# Tuning a nanobody against a Desulfobacterales cytoplasmic protein

The target, a cytoplasmic protein from Desulfobacterales (possibly one domain of it): MTANNDQDDIVIIPHNKLKPETLQALIEDFVGREGSDYGKVKFSFEEKMQQVRRKLRSGRAMITFDQKSQTCNIVSENDPRVKAALNPGK

The starting nanobody: QVQLAESGGGLVQPGGSLRLSCSASGGNFALLIMGWYRQAPGKQRELVASIRSLIEDITNYADSVKGRFTISRDNVEKRVYLEMNNLKPEDTAVYYCNARRRGVDYWGQGTQVTVSS

Predicted complex (target, then binder):
């Protein structure tokens, strides 16, 4: 059985390569789309922004660019598309 | 919600120039693919030019306008421009500003460009 490789159209973009205003807008969009805070702790919008920036700096989150849709997203390092892109032989 | 407003259309002689401007409000402007489409009477709306901002601005043009039209954007002022040079009667159309986000299109109301003697 042959499975399609869904990473063919997905590129990982280092966060420090994006225009600063594009990175800021992407993080704002991501935080704005997140639902309620998890658990017992409430975070402000700015605190959530800083959490995302820290995850991007540490590599726990990645920026993907979908070449077909021409859109960027922020995803977890554990996202199947990220894992497939980083380990194409598997 | 993205709202778009065009300006700069008008009547011009063949060989002349016009600069269209589009302002955007709402949404995350830097994430939008911005573009200009045009529609002449009795014809389908067609892409004229598009531009997206990631690492650098990446532009795309219809073959019929390459070398004559230039699209640009200002992510701080949330504006996109279409500089149109060496205009031809075939460029006569209503020009629409377009914004695209995740497969969703947003449109302005359009601005008339008429190229006539």
């Amino acid at each position: 059985m042959t499975a399609n490789n869904d990473q063919d159209d997905i590129v990982i973009i280092p966060h420090n390569k994006l225009k600063p205003e594009t990175l800021q807008a992407l993080i704002e969009d991501f935080v704005g789309r997140e639902g309620s805070d998890y658990g017992k702790v409430k975070f402000s919008f700015e605190e959530k922004m800083q959490q995302v920036r820290r995850k991007l700096r540490s590599g726990r989150a990645m920026i993907t660019f979908d070449q077909k849709s021409q859109t960027c997203n922020i995803v977890s390092e554990n996202d199947p598309r990220v894992k497939a892109a980083l380990n194409p032989g598997k | 919600q993205v709202q778009l407003a065009e300006s700069g259309g008008g009547l011009v002689q063949p060989g002349g120039s016009l600069r269209l401007s589009c302002s955007a409000s709402g949404g995350n402007f830097a994430l939008l693919i911005m573009g200009w489409y045009r529609q002449a009477p009795g014809k389908q709306r067609e892409l004229v030019a598009s531009i997206r901002s990631l690492i650098e601005d990446i532009t795309n043009y219809a073959d019929s306008v390459k070398g004559r039209f230039t699209i640009s954007r200002d992510n701080v002022e949330k504006r996109v421009y279409l500089e149109m040079n060496n205009l031809k009667p075939e460029d006569t159309a209503v020009y629409y500003c377009n914004a695209r986000r995740r497969g969703v299109d947003y449109w302005g109301q359009g601005t008339q460009v008429t190229v006539s003697s």

The site spans a helical face of the target around Ala25, Leu26 and Asp29, and strand residues including Ile13, Phe65, Gln70 and Cys72. The nanobody's CDR1 loop lies along the helix, CDR2 reaches toward Ile13 and Phe65, and CDR3 brings arginines to Asp29. Numbering runs sequentially along each chain, with no antibody scheme.

Every structure and outcome here comes from prediction, with nothing measured at the bench. Changes are always to the nanobody, and each design is built on and compared with the best so far, called the working design.

## Ser53Val and Arg102Gly

Ser53Val with Arg102Gly ranks worse. Ser53 only grazes the target, while Arg102 forms a salt bridge with its Asp29 and a hydrogen bond with Asn73. Glycine can supply neither, but the variant has no reliable pose, and either change could be responsible.

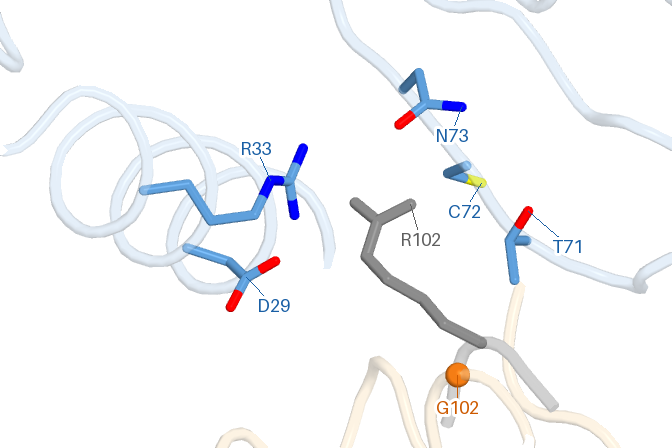
Arg102Gly near the target's Asp29, Arg33 and Asn73, with the old side chain gray, the new orange and target residues blue. The close-ups each come from a single predicted structure, whose polar contacts are dashed; the text goes by what most predictions agree on, which may be fewer bonds.

## Ile33Tyr and Arg101Ser

Combining Ile33Tyr and Arg101Ser also ranks worse, leaving the placement uncertain. Tyrosine may crowd the target's Gln70, where isoleucine rests, and serine cannot replace the salt bridge from Arg101 to the target's Asp29.

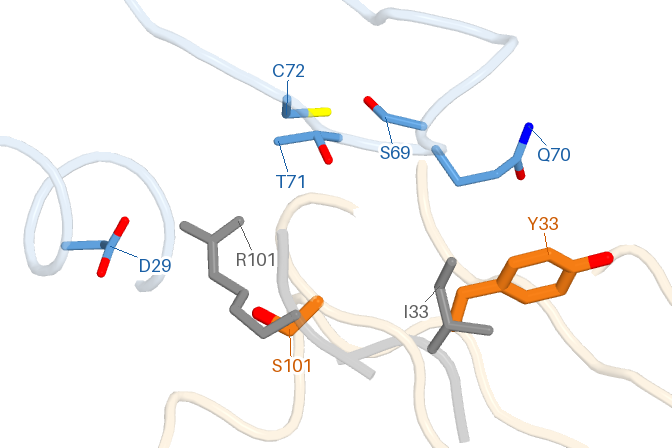
Ile33Tyr and Arg101Ser with the target's Asp29 and Gln70.

## Asp57Tyr

Asp57Tyr leaves the ranking about level. A salt bridge to the target's Lys19 gives way to a ring lying against that lysine, and the nanobody's Ser53 gains a hydrogen bond to the target's Thr22. The trade looks even, and Asp57 stays.

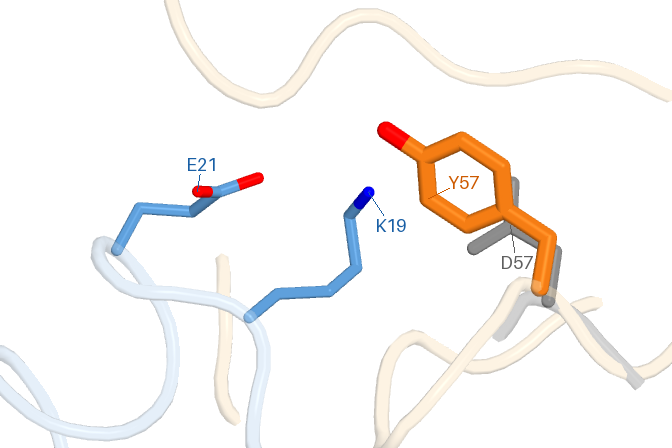
Asp57Tyr beside the target's Lys19 and Glu21.

## Asp57Met

With Asp57Met, the design ranks worse and has no dependable pose. Since tyrosine is tolerated, the lost charge is an incomplete explanation. Perhaps flexible methionine replaces neither the salt bridge nor a ring's broad contact with the target's Lys19.

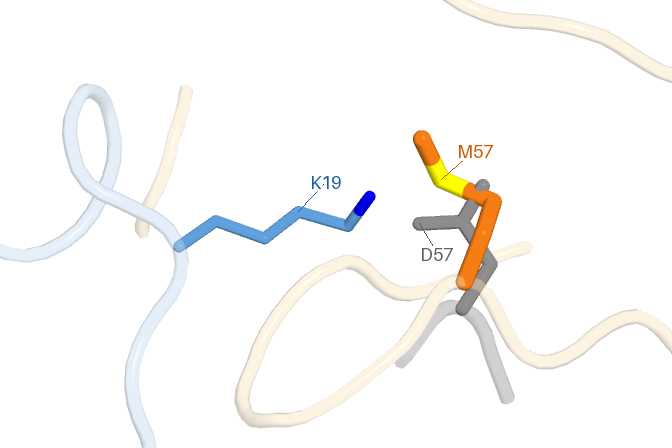
Asp57Met beside the target's Lys19.

## Ala30Arg and Arg102Asn

Ala30Arg plus Arg102Asn ranks about the same and is not kept. Arg30 touches the target's Glu21, as alanine does. Asn102 gives up the salt bridge to the target's Asp29 but hydrogen-bonds to Thr71 and Asn73, and it removes a positive charge near the target's Arg33, which may help offset the loss.

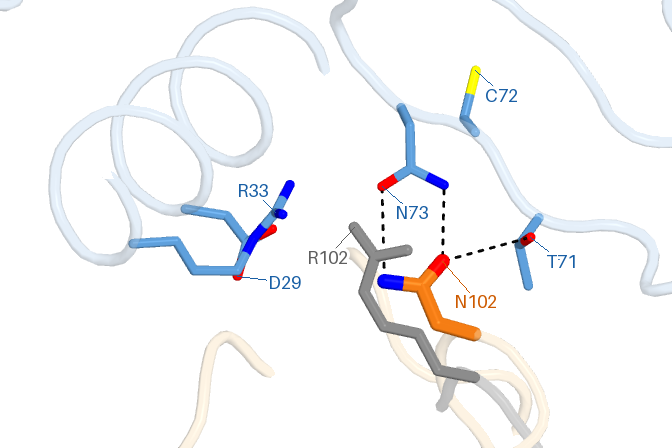
Arg102Asn among the target's Asp29, Arg33, Thr71 and Asn73.

## Leu31Ile and Arg102Lys

Leu31Ile and Arg102Lys together rank worse, with no trustworthy pose. Isoleucine branches closer to the backbone and may fit less well against the target's Ala25, Leu26 and Asp29. Lysine keeps arginine's charge but offers fewer hydrogen-bonding options. Their effects cannot be separated.

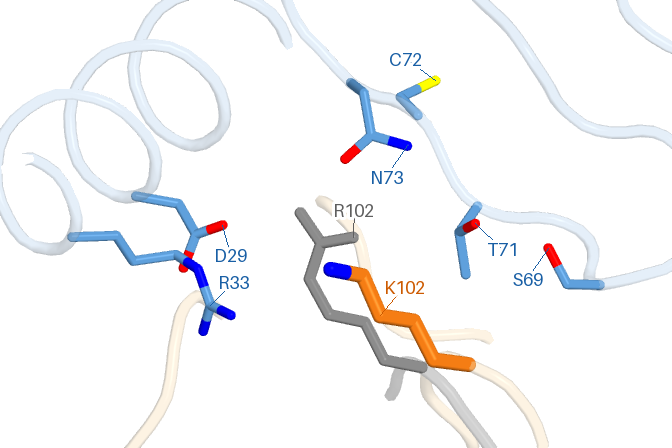
Arg102Lys near the target's Asp29, Arg33 and Asn73.

## Leu54Asp

Leu54Asp ranks far worse. Leucine nestles among the target's Ile13, Leu18, Phe65 and Cys72, and the variant cannot be placed with confidence. The likely cause is the cost of burying a charge in that hydrophobic pocket.

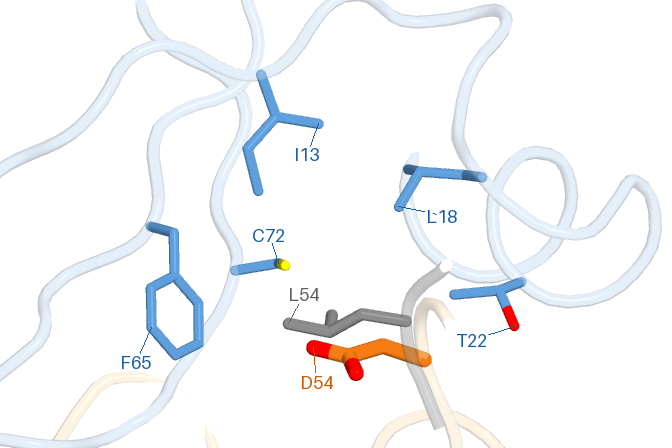
Leu54Asp with the target's Ile13, Leu18, Phe65 and Cys72.

## Leu31Tyr and Leu54Phe

The pairing of Leu31Tyr and Leu54Phe ranks worse. Aromatic rings replace leucines on the target's helix and in its Phe65 pocket. Either could be a poor fit, and no clear pose emerges to say which.

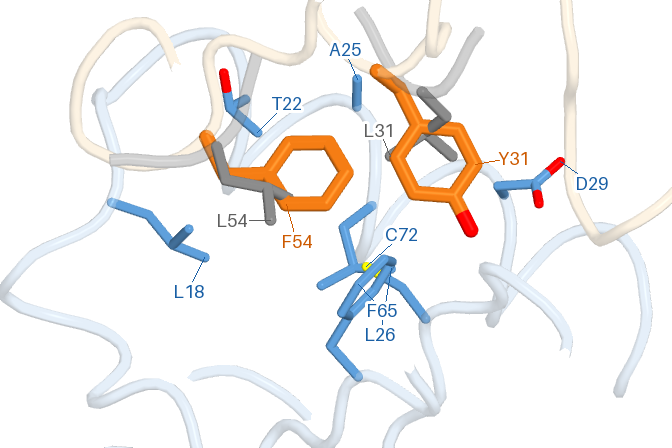
Leu31Tyr and Leu54Phe with the target's Ala25, Leu26, Phe65 and Cys72.

## Asn28Pro

Asn28Pro ranks better and joins the working design. A hydrogen bond to the target's Asp29 becomes a packing contact, while the nanobody's Ser53 picks up a hydrogen bond to the target's Lys19. Proline restricts the backbone, so it may hold CDR1 in a useful shape.

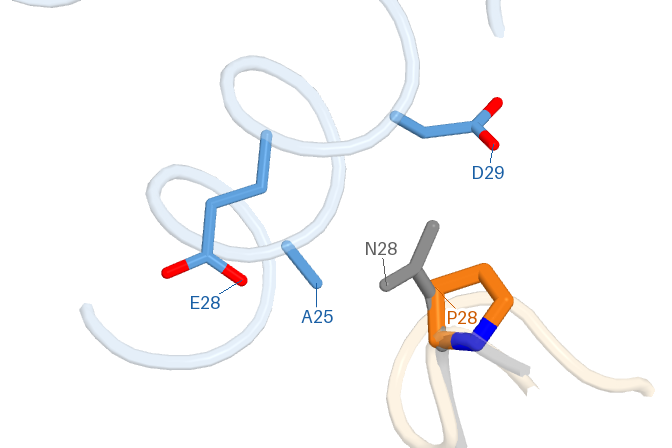
Asn28Pro near the target's Ala25, Glu28 and Asp29.

## Leu54Trp and Ile55Tyr

With Leu54Trp and Ile55Tyr, the design ranks far worse and loses its defined pose. Tryptophan may overfill the pocket that holds leucine, although tyrosine could also disturb the spot where Ile55 meets the target's Lys17.

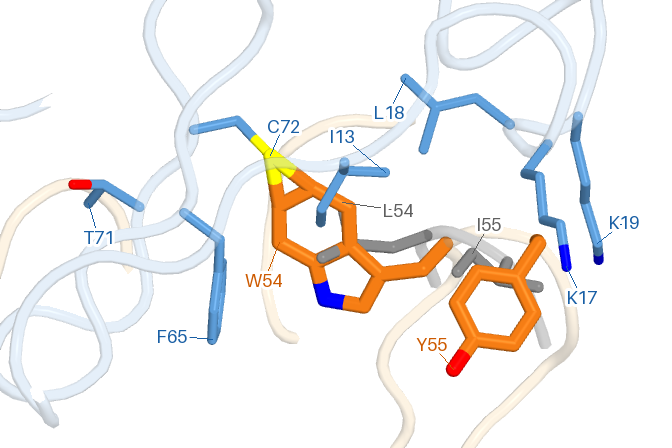
Leu54Trp and Ile55Tyr with the target's Ile13, Lys17, Leu18 and Phe65.

## Leu31Phe and Ile33Thr

Leu31Phe with Ile33Thr ranks better, and both are carried forward. Phenylalanine covers the target's Ala25, Leu26 and Asp29, as leucine does, with a broader face. Threonine keeps the contact with the target's Gln70 and adds a hydrogen bond to its backbone. The nanobody's Arg102 gains a bond to the target's Asp29 backbone, while Arg52 loses its bond to Gln70. Neither change can claim the gain alone.

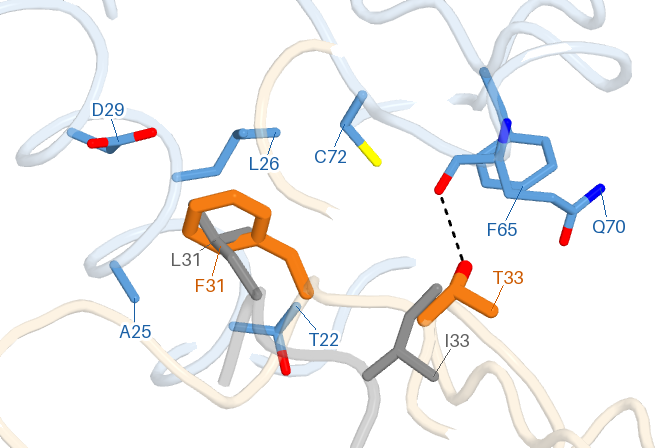
Leu31Phe and Ile33Thr with the target's Ala25, Leu26, Asp29 and Gln70.

## Arg102Tyr

Arg102Tyr makes little difference to the ranking. Tyrosine hydrogen-bonds to the target's Asp29 and lies against Arg33, Cys72 and Asn73. Wider contact and relief from charge repulsion seem to balance the lost salt bridge. The working design keeps arginine.

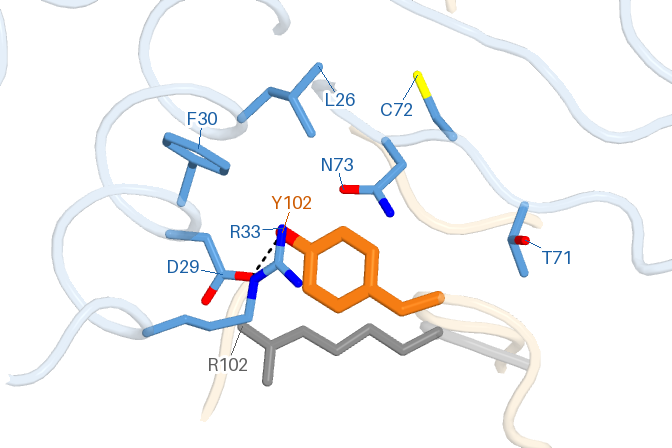
Arg102Tyr among the target's Asp29, Arg33, Cys72 and Asn73.

## Arg52Gly and Arg101His

Arg52Gly alongside Arg101His ranks far worse, with no convincing placement. Glycine removes the side chain touching the target's Phe65, and histidine, shorter and mostly neutral, is unlikely to preserve the salt bridge to its Asp29. Either loss may matter.

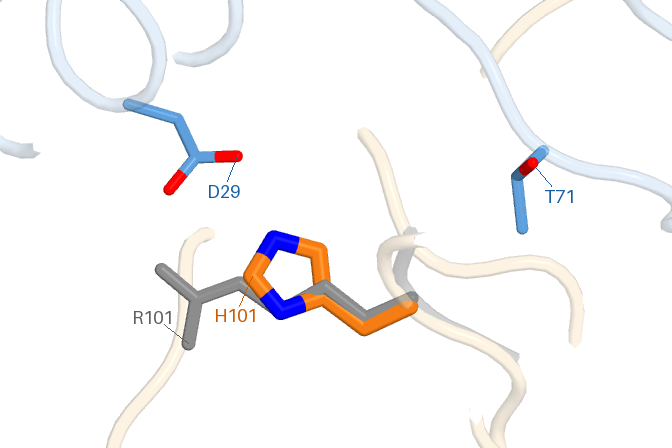
Arg101His, laid onto the earlier design's pose, with the target's Asp29 and Thr71.

## Thr33His and Arg102Asn

Together, Thr33His and Arg102Asn rank far worse, and the pose is unresolved. Asn102 is tolerated in an earlier design, so suspicion falls on histidine, whose ring may disrupt threonine's close fit to the target's Gln70 backbone. The surrounding sequence differs now, so that remains an inference.

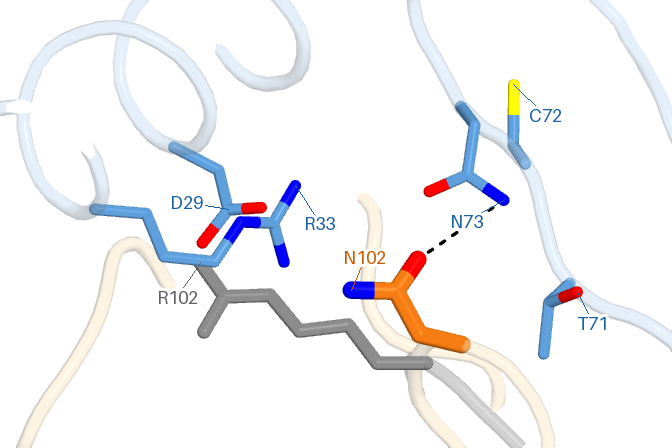
Arg102Asn near the target's Asp29, Arg33, Thr71 and Asn73.

## Phe31Trp

Phe31Trp ranks far worse. No reliable pose is found, but the simplest reading is that tryptophan's double ring exceeds the room phenylalanine occupies against the target's Ala25, Leu26 and Asp29.

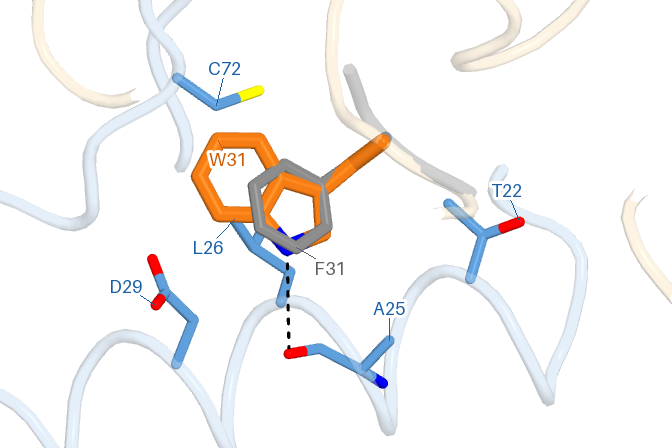
Phe31Trp with the target's Ala25, Leu26 and Asp29.

## Phe31Thr

Phe31Thr, too, ranks far worse. Threonine still touches the target's Ala25 and Leu26 but no longer Asp29. The nanobody's Thr33 and Arg102 also lose their hydrogen bonds to the target's backbone, suggesting that the phenyl ring helps seat the surrounding interface.

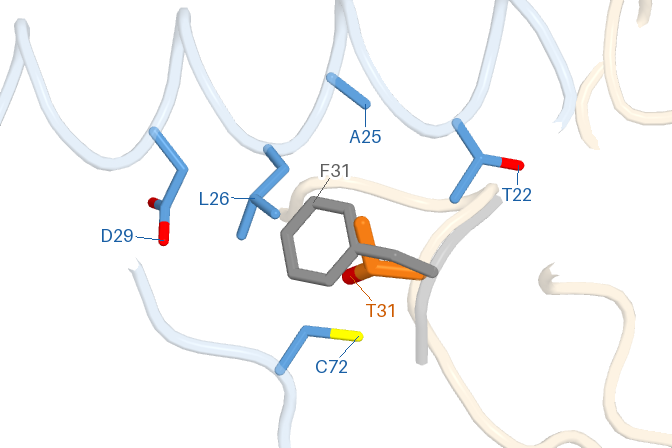
Phe31Thr with the target's Ala25, Leu26 and Asp29.

## Arg52Ile and Arg100Lys

Arg52Ile with Arg100Lys ranks better and becomes the working design. Isoleucine keeps the contact with the target's Phe65, plausibly suiting that ring better than a charged side chain. Lys100 settles against the target's Gln70, which arginine only brushes. The nanobody's Leu54 regains a backbone hydrogen bond with the target's Lys19, and Gly103 adds one to Thr71. The improvement belongs to the pair.

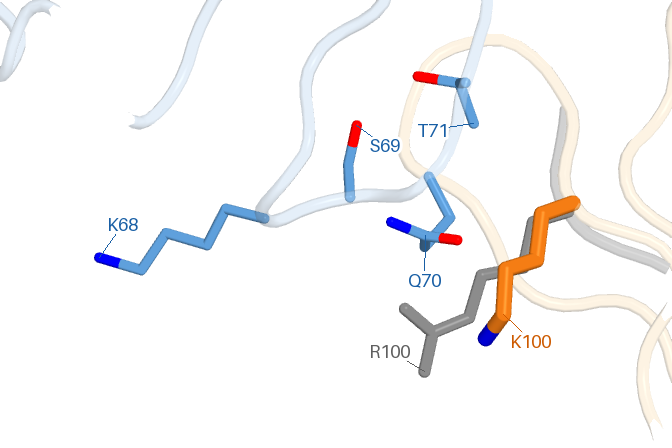
Arg100Lys beside the target's Lys68, Ser69, Gln70 and Thr71.

## Phe31Val and Ile52Leu

Phe31Val plus Ile52Leu ranks far worse. Leucine still meets the target's Phe65, but valine falls short of its Asp29. The nanobody shifts, and its Leu54 loses contact with the target's Cys72 and the backbone bond to Lys19. The resemblance to Phe31Thr points toward valine, though leucine may contribute.

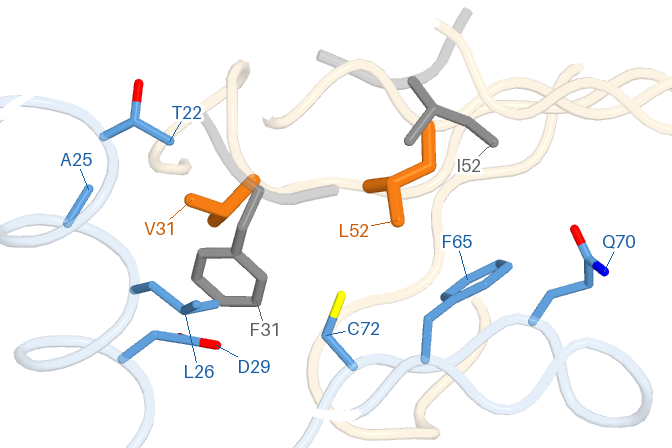
Phe31Val and Ile52Leu with the target's Ala25, Leu26, Asp29 and Phe65.

## The final design

The best design carries Asn28Pro, Leu31Phe, Ile33Thr, Arg52Ile and Arg100Lys. It ranks far better than the start, and its predicted interface is moderately confident.

Its sequence: QVQLAESGGGLVQPGGSLRLSCSASGGPFAFLTMGWYRQAPGKQRELVASIISLIEDITNYADSVKGRFTISRDNVEKRVYLEMNNLKPEDTAVYYCNAKRRGVDYWGQGTQVTVSS

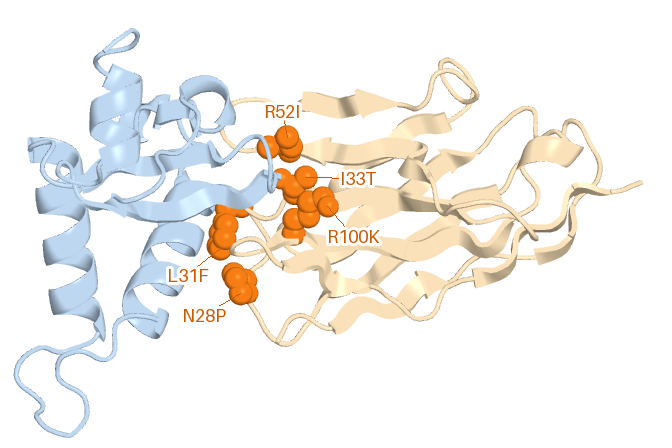
The final complex, with the target pale blue, the nanobody pale orange and side chains that differ from the start as orange spheres.

## What this target wants

The predictions favor closely sized hydrophobic side chains at nanobody positions 31 and 54. Phenylalanine at 31 spans the target's Ala25, Leu26 and Asp29, where tryptophan appears too large and threonine too small. Leucine at 54 sits against the target's Cys72 and pairs its backbone with Lys19. Charge is disfavored there, and so are aromatic rings, though these appear only alongside other changes.

Around this core, the favored nanobody has proline at 28, a small hydrogen-bonding threonine at 33 and lysine at 100, the latter two facing the target's Gln70, plus isoleucine at 52 against its Phe65. Designs with rings at 33 rank worse, again in paired changes.

At the target's Asp29, the predictions favor keeping the nanobody's Arg101, since both designs that replace it lose ground, albeit with a second change. Positions 102 and 57 are more forgiving: each accepts tyrosine in place of a salt bridge, though methionine at 57 is one to avoid.